# Antibody replacements at the surface of a fibronectin type-III domain

The target is a fibronectin type-III domain-containing protein from Burkholderiales, possibly just one domain of it.

Target sequence: MTAFTRSFLLRSVAALIISGSLAACGGGGDVTVVASPAVAPLTLALTRVGPEAVQVDWSDDSYVASFQVVRDGYPLATVTTTSLVDASVLVNETYCYQVQGYDAAGQLVAATSSGCITIIP

Starting antibody Fv: VH: QVQLQESGAGLVKPSETLSLTCGVAGGSIRGNPWSWIRQPPGKGLEWIGEILVGVGANYNPSLKSRVTISVDTSKSQFSLKLSSVTAADTAVYYCARAGRLRYFFSGFDYWGQGTLVTVSS VL: DIQMTQSPSILSASVGDRVTITCRASQSISNRLAWYQQKPGKAPTLVIYDASTLQSGVPSRFSGTESGTEFTLTISSLQPDDFATYYCQQRYSAPVTFGQGTKLEIK

The two are predicted to dock like this:
Amino acid sequence: MTAFTRSFLLRSVAALIISGSLAACGGGGDVTVVASPAVAPLTLALTRVGPEAVQVDWSDDSYVASFQVVRDGYPLATVTTTSLVDASVLVNETYCYQVQGYDAAGQLVAATSSGCITIIP
Amino acid sequence: QVQLQESGAGLVKPSETLSLTCGVAGGSIRGNPWSWIRQPPGKGLEWIGEILVGVGANYNPSLKSRVTISVDTSKSQFSLKLSSVTAADTAVYYCARAGRLRYFFSGFDYWGQGTLVTVSS
Amino acid sequence: DIQMTQSPSILSASVGDRVTITCRASQSISNRLAWYQQKPGKAPTLVIYDASTLQSGVPSRFSGTESGTEFTLTISSLQPDDFATYYCQQRYSAPVTFGQGTKLEIK
């Protein structure tokens, strides 16, 4: 949690440059602050629910209009719910999921970290 | 050596429903997404949608209101229905296998030979 | 939707030439890009997947590279069999989208 939070904050702040202490002292407006778009963290849970089935659950966000469930970089599904059963997995394979939330304009506004599950027979 | 073959009527009247079936041989219909892709004569490629057994279908938003993709696992077939067709739906229709689920695979590695569907009075 | 813009639309070249076709994505797509070759009357065939990985059975004169949102297909020494139309395609986000195509023709 802490390392993840610091990583997000660094990315968000790195794109935002704002005139700082010199502006507070009346030094002029030449300091630039560059803002990065913030992506809100979501929680992810993976549950083995059958021999070849994984339930993917994630937290909601009020600014998200739709979620894209990504498996190993593959856009598996687009949904408006906070849960998906993936019954397309194979035994003895490892699958890694991330859920990405998009607002009504199509902007990425929320995401989980990547989580992985191995399908043991 | 997966083989895909499209079948269905090559002539469809305006306002009616285009219906195609893709037979999958030499491999399992489970485990991979299966896509329909079309190409108007002399023009580029347009993805219609795909289906993954155990997950469901995804459709191109430009066609979503008129498209249904379904799968019959017992026959090793998946199908396309496109309702309310016009002359703009005249194209060669391909079925294709989307990338492997165990590997990051951005492409379609097997394609049917394509079938021309003409929308005409 | 992610727009894929190919250039050039038509490329005239001679056997033995080194040719380069470019595809630009309207946003970041990671390496989720494929290249296809299509000959008249035939289905497309996969050449490159994941931006730079050569599909099995494709000659080693084909290669793919990426830089940011720009992707390049290169044929190092053009052969007669290589005259075709080439398409790029992203599969990072639905809908899957293709470039408009580049026709590679004999000079």
């Amino acid at each position: 949690m802490t390392a993840f939070t610091r990583s997000f904050l660094l990315r968000s702040v790195a794109a935002l440059i704002i005139s700082g202490s010199l502006a507070a002292c009346g030094g002029g407006g030449d300091v630039t602050v560059v803002a990065s778009p913030a992506v809100a963290p979501l929680t992810l849970a993976l549950t083995r629910v059958g021999p070849e089935a994984v339930q993917v659950d994630w937290s909601d966000d009020s600014y998200v209009a739709s979620f894209q469930v990504v498996r190993d970089g593959y856009p598996l599904a687009t949904v408006t719910t906070t849960s998906l059963v993936d019954a397309s997995v194979l035994v003895n394979e490892t699958y890694c999921y991330q859920v990405q939330g998009y607002d009504a304009a199509g902007q990425l506004v929320a995401a989980t970290s990547s989580g992985c599950i191995t399908i043991i027979p | 050596q997966v083989q895909l073959q499209e079948s269905g009527a090559g002539l469809v009247k305006p306002s009616e429903t285009l219906s195609l079936t893709c037979g999958v041989a030499g491999g399992s219909i489970r485990g991979n997404p299966w896509s329909w892709i079309r190409q108007p004569p002399g023009k580029g490629l347009e993805w219609i949608g795909e289906i993954l057994v155990g997950v469901g279908a995804n459709y191109n938003p430009s066609l979503k209101s008129r498209v249904t993709i379904s799968v019959d696992t017992s026959k090793s077939q998946f199908s396309l229905k496109l309702s309310s067709v016009t002359a703009a739906d005249t194209a060669v229709y391909y079925c294709a296998r989307a990338g492997r689920l165990r590997y990051f695979f951005s492409g379609f590695d097997y394609w049917g030979q394509g079938t021309l569907v003409t929308v005409s009075s | 939707d992610i727009q894929m813009t190919q250039s050039p639309s038509i490329l005239s070249a001679s056997v033995g030439d080194r040719v380069t076709i470019t595809c630009r994505a309207s946003q970041s797509i990671s390496n989720r890009l494929a290249w296809y070759q299509q000959k008249p009357g035939k289905a497309p065939t996969l050449v490159i997947y994941d931006a730079s990985t050569l599909q099995s059975g494709v000659p080693s004169r084909f290669s793919g590279t990426e830089s940011g949102t720009e992707f390049t297909l290169t044929i190092s020494s053009l052969q007669p069999d290589d005259f075709a139309t080439y398409y790029c395609q992203q599969r990072y986000s639905a809908p899957v989208t293709f470039g408009q195509g580049t026709k590679l023709e004999i000079k």

None of these antibodies has been made or assayed; all structures and outcomes are computed. Binder residues carry H: or L: for the heavy or light chain, target residues have no prefix, and numbering is sequential along each chain.

The site spans strands and loops around R71 to T78, D86 to S88, and E93. In the starting model, H:P33, H:E50, H:L101 and L:R91 surround Y74. CDR-H2 meets L76 and D86 to S88, while CDR-H3 reaches from R71, D72 and G73 across to E93. This antibody is our first working design.

## Round 1

Grafting H:P33I/H:N58Y/H:L101Y onto the working design greatly loosens its predicted grip. Beforehand, H:P33 rests against Y74, H:L101 against R71 and Y74, and H:N58 skims P75 to T78. The variant has no reliable bound arrangement. Larger side chains may crowd this strand, but we cannot single one out.

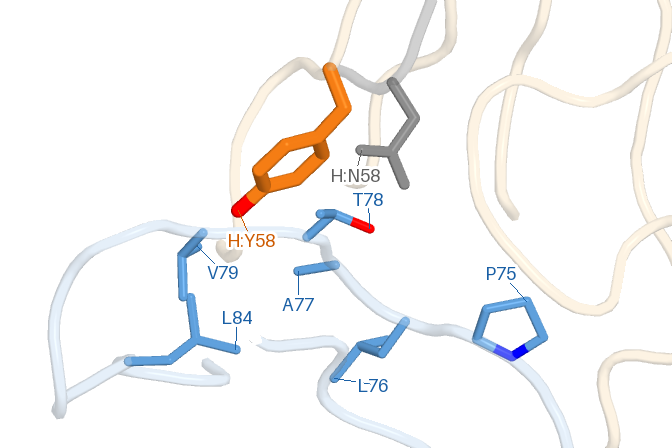
H:N58Y near target P75 to T78, with the old side chain gray, the new one orange and target residues blue, as in all close-ups. These views use one predicted model apiece and draw its polar contacts as dashes; the text goes by what most predictions agree on, which may be fewer bonds.

## Round 2

H:L52H brings a large predicted loss in complex formation. The leucine lies against S88, whereas the histidine variant cannot be placed with confidence. A flat, polar ring probably fits this spot less well than leucine's branched hydrocarbon.

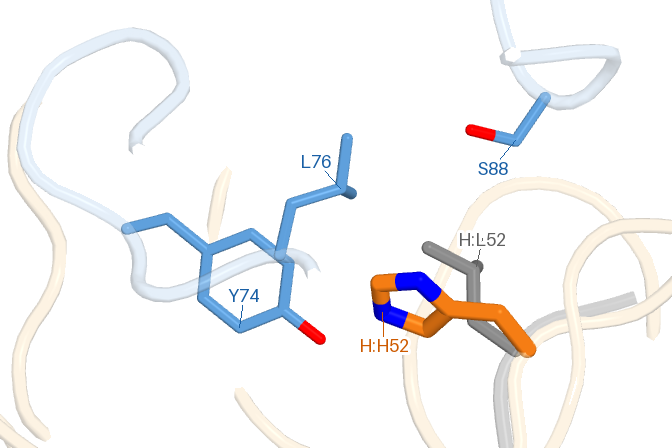
H:L52H, overlaid on the earlier pose, near target Y74, L76 and S88.

## Round 3

The binder is modified through H:R102M, and its predicted affinity falls. Arginine lies along E93 and forms a salt bridge with it. Methionine is also long and flexible but carries no charge, which may explain why no dependable complex emerges.

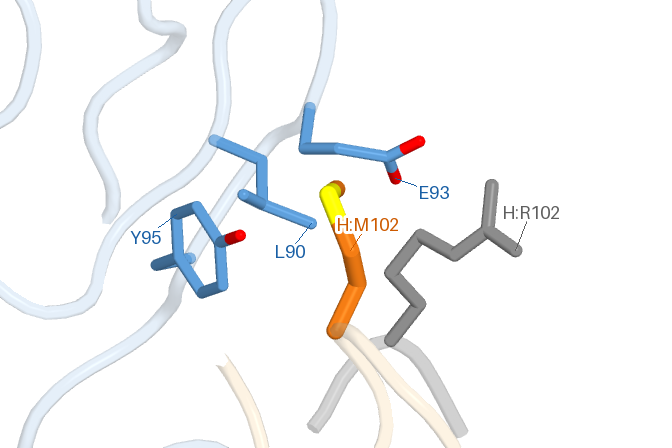
H:R102M, overlaid on the earlier pose, near target L90, E93 and Y95.

## Round 4

If the binder acquires H:R102I, the complex is expected to be much less stable. Isoleucine cannot form the E93 salt bridge either, and the binding position is again uncertain. Its shorter reach and branching next to the backbone may add to the cost.

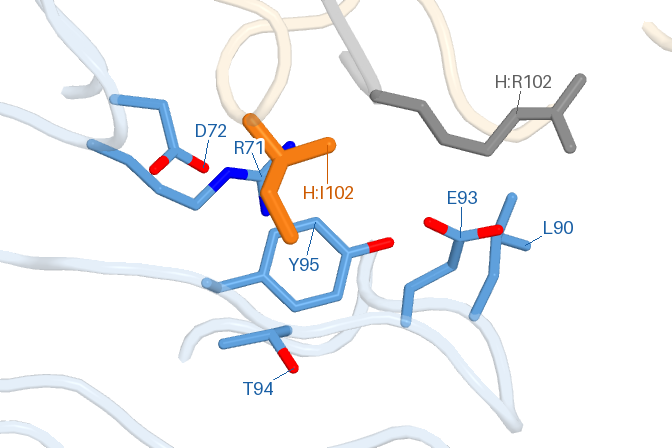
H:R102I, overlaid on the earlier pose, near target R71, D72 and E93 to Y95.

## Round 5

H:G31N/H:P33M/H:V53T renders the binder less sticky in the prediction. Of the original residues, H:P33 contacts Y74, H:V53 only brushes A87 and S88, and H:G31 has no consistent partner. Replacing glycine and proline could alter the shape of CDR-H1, but without a trustworthy complex the cause remains open.

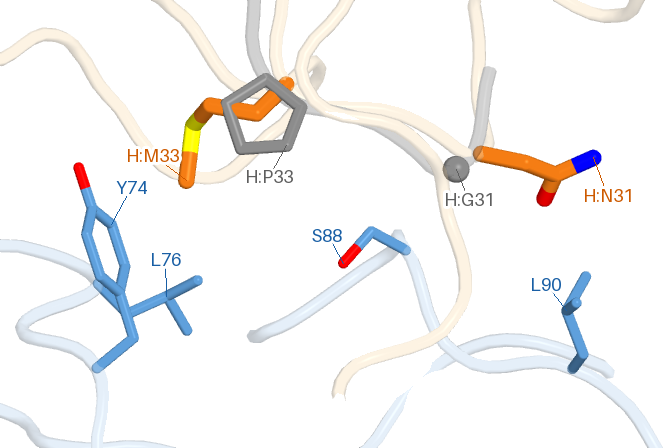
H:P33M/H:G31N near target Y74, L76, S88 and L90.

## Round 6

Adding H:P33L/H:E50D/L:R32K leaves the predicted grip about the same. Y74 loses its packing with H:P33 and H:L101 and its hydrogen bond from H:E50. L:K32 rests against G73, where arginine hydrogen-bonded to the backbone. The contacts do not explain why these losses cost so little, and the working design stays as it is.

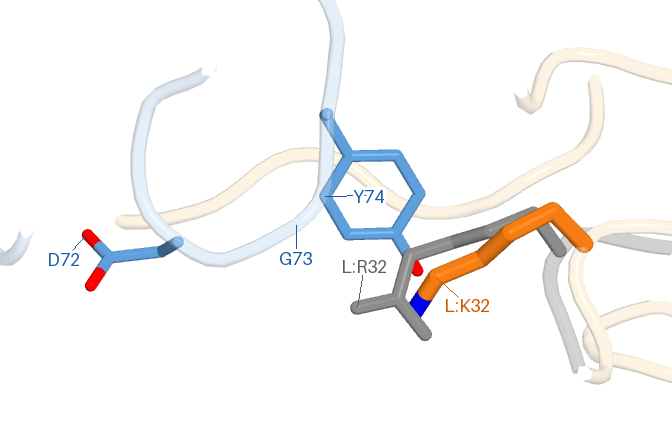
L:R32K beside target D72, G73 and Y74.

## Round 7

H:G31L/H:V53A/H:R102K makes essentially no difference to predicted complex formation. H:K102 trades the E93 salt bridge for a hydrogen bond to the T94 backbone and contact with Y95. H:L31 reaches target L90, while H:A53 just grazes S88. Elsewhere, H:R30 gains a salt bridge to target E52 and a hydrogen bond to the A87 backbone, and H:F104 leaves G73. Gains and losses plausibly cancel, and these replacements are not kept.

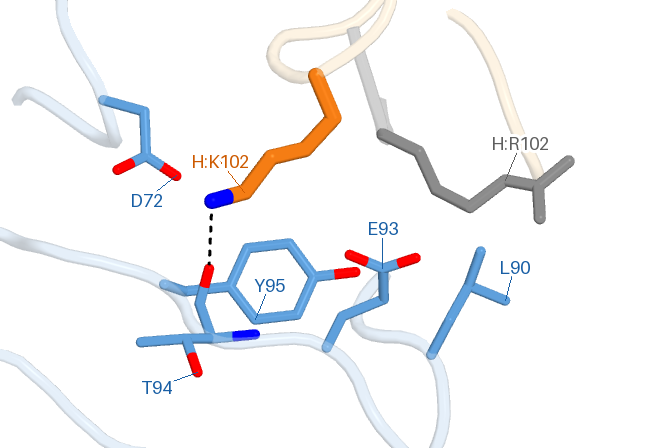
H:R102K beside target E93, T94 and Y95.

## Round 8

With H:E50V/H:N58T/H:L101D, computed affinity falls sharply. Valine cannot reproduce the H:E50 hydrogen bond to Y74, aspartate offers R71 and Y74 less packing surface than leucine, and threonine alters a glancing contact with P75 to T78. No convincing pose results, and the three effects cannot be separated.

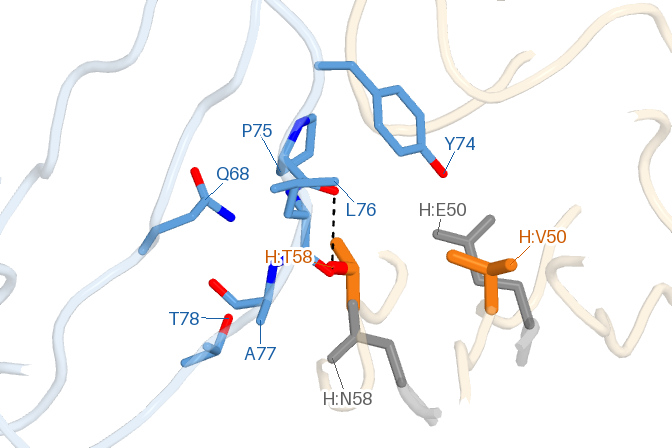
H:N58T/H:E50V near target Q68 and Y74 to T78.

## Round 9

Assuming the binder takes on H:L52T/H:R102Q/H:F104Y, the modelled complex is far less stable. The original residues contact S88, E93 and the D72–G73 loop, respectively; their successors cannot be located reliably. Positions H:52 and H:102 are each sensitive on their own, so we learn little about the tyrosine.

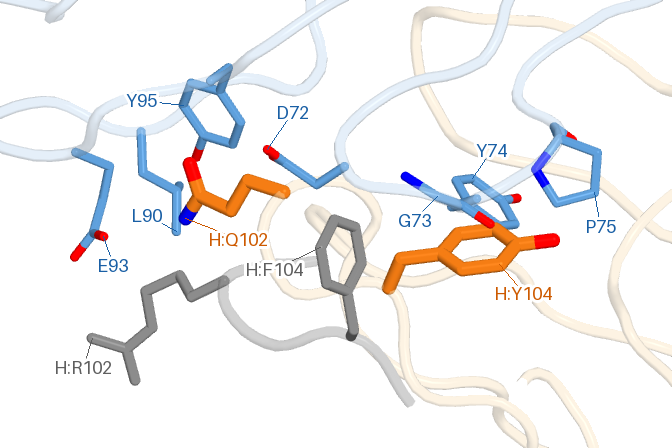
H:R102Q/H:F104Y, overlaid on the earlier pose, near target D72, G73, E93 and Y95.

## Round 10

H:L52A is predicted to make the binder much less sticky. Alanine removes most of the side chain that meets S88, and the antibody has no well-defined placement. Together with the histidine result, this suggests that both the size and the shape of leucine matter.

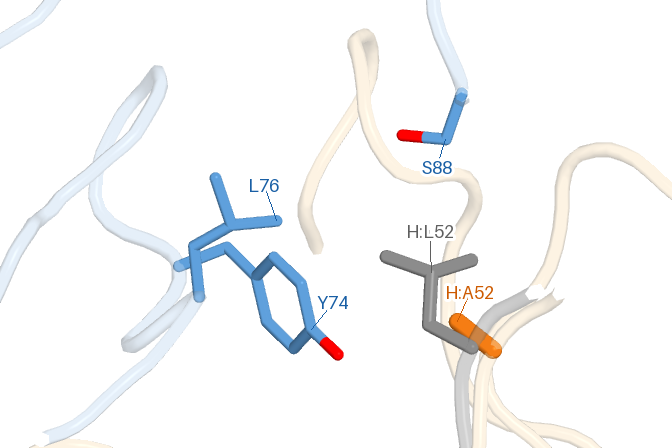
H:L52A, overlaid on the earlier pose, near target Y74, L76 and S88.

## Round 11

Grafting H:L101E/H:F104G/H:F105Y onto the working design greatly improves its predicted grip. H:E101 sits against D72, where leucine met R71 and Y74. H:G104 gives up the phenylalanine's contacts with D72 and G73, while H:Y105 reaches Y74 from a previously unengaged position.

The antibody also shifts. H:R30 gains packing and a salt bridge with target E52, plus a hydrogen bond to the A87 backbone. H:R102 loses its packing against E93, and L:S93 its hydrogen bond to Q68. Removing a bulky ring may let CDR-H3 settle differently, but the credit belongs to the set. All three replacements enter the working design.

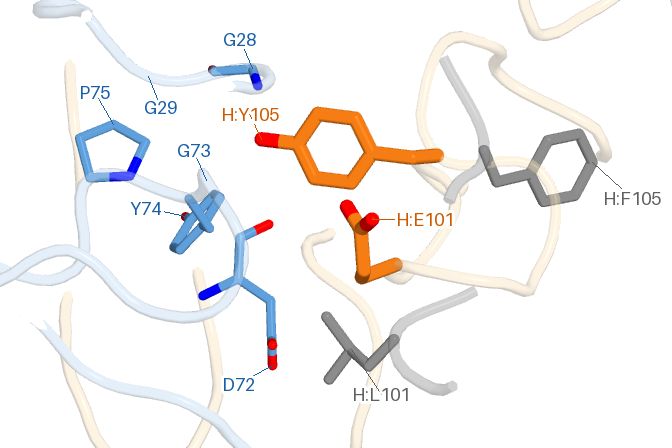
H:L101E/H:F105Y near target D72 to P75, with the old binder overlaid on the new pose.

## Round 12

The predicted consequence of H:P33L for complex formation is a loss. Proline contacts Y74, but leucine finds no steady partner. The pose moves, breaking the H:E50 hydrogen bond to Y74 and costing H:R30 its E52 packing and A87 hydrogen bond. New contacts from H:N58 to A77 and T78, and from L:R32 to G73, apparently do not compensate. The same replacement belongs to the neutral set in round 6, so its cost seems to depend on context.

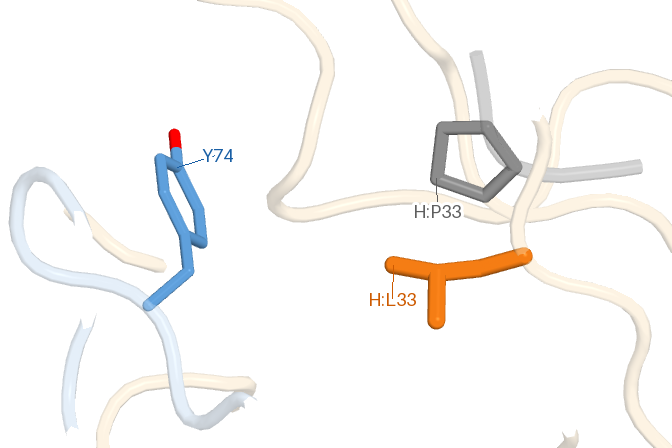
H:P33L beside target Y74.

## Round 13

When the binder is modified through H:V55E, its expected affinity drops steeply. Valine nestles against L76 and D86, while the variant has no credible docking position. Glutamate would put a negative charge beside both a hydrophobic side chain and another acid, a likely mismatch.

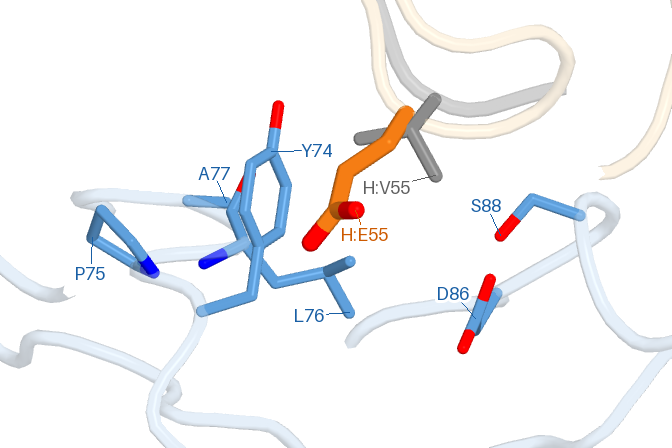
H:V55E, overlaid on the earlier pose, near target L76, D86 and S88.

## Round 14

If the binder acquires L:A94L, the complex is predicted to be more stable. Alanine has no lasting contact, whereas leucine covers P75 and A77 and hydrogen-bonds through its backbone to Q68. The longer hydrocarbon appears to suit this small nonpolar patch.

As the pose adjusts, H:N58 hydrogen-bonds to the backbones of L76 and T78. H:R30 lets go of E52 and A87, and H:R100 approaches the similarly charged R71, yet the predicted balance is favorable. L:A94L joins the working design.

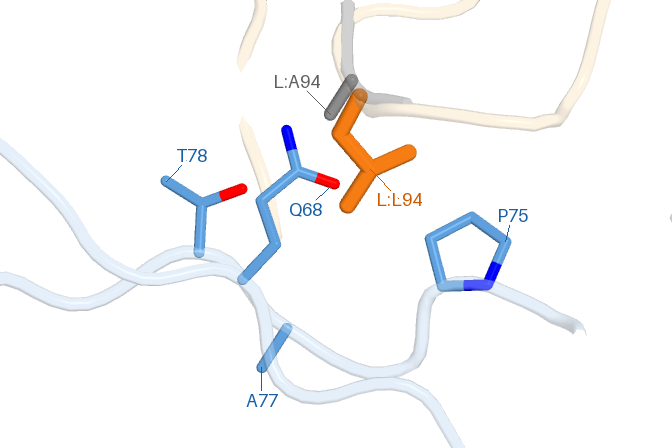
L:A94L near target Q68, P75, A77 and T78, with the old binder overlaid on the new pose.

## Round 15

H:L52I/H:G54S/H:Y105E leaves the modelled binder far less sticky. In the working design, H:L52 meets S88, H:G54 shares a backbone hydrogen bond with A87, and H:Y105 now only grazes Y74. The variant's contacts are too uncertain to read. Disturbing the close fit of CDR-H2 is one plausible cause, though the added charge could also contribute.

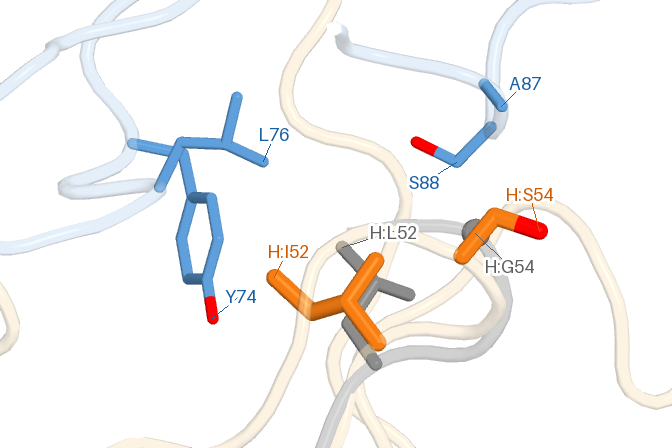
H:G54S/H:L52I near target Y74, L76, A87 and S88.

## What the target wants

The best design carries H:L101E/H:F104G/H:F105Y/L:A94L. It is predicted to bind far better than the start, with a confidently modelled interface.

Final sequence: VH: QVQLQESGAGLVKPSETLSLTCGVAGGSIRGNPWSWIRQPPGKGLEWIGEILVGVGANYNPSLKSRVTISVDTSKSQFSLKLSSVTAADTAVYYCARAGRERYGYSGFDYWGQGTLVTVSS VL: DIQMTQSPSILSASVGDRVTITCRASQSISNRLAWYQQKPGKAPTLVIYDASTLQSGVPSRFSGTESGTEFTLTISSLQPDDFATYYCQQRYSLPVTFGQGTKLEIK

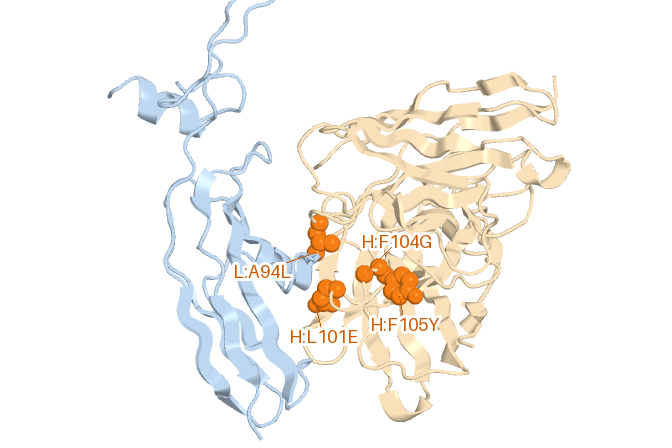
The final complex, with the target pale blue, the binder pale orange and side chains that differ from the start as orange spheres.

In CDR-H2, the predictions favor leucine at H:52 against S88 and a compact, nonpolar valine at H:55 against L76 and D86. H:G54 and H:N58 add hydrogen bonds to the target backbone.

In CDR-H3, they favor complementary charges. In the final model, H:E101 forms a salt bridge with R71 while touching D72 and Y74, and H:R102 pairs with E93 and bonds to the T94 backbone. Lysine may be tolerable at H:102. The gain from H:E101, H:G104 and H:Y105 is supported only as a group.

On the light chain, they favor leucine at L:94 over P75 and A77, alongside L:R32 at G73, L:R91 at P75 and L:S93 at Q68. They argue against shrinking H:L52 or giving it a polar ring, placing an acid at H:55, removing the positive charge at H:102, or swapping H:P33 for a larger hydrophobic residue.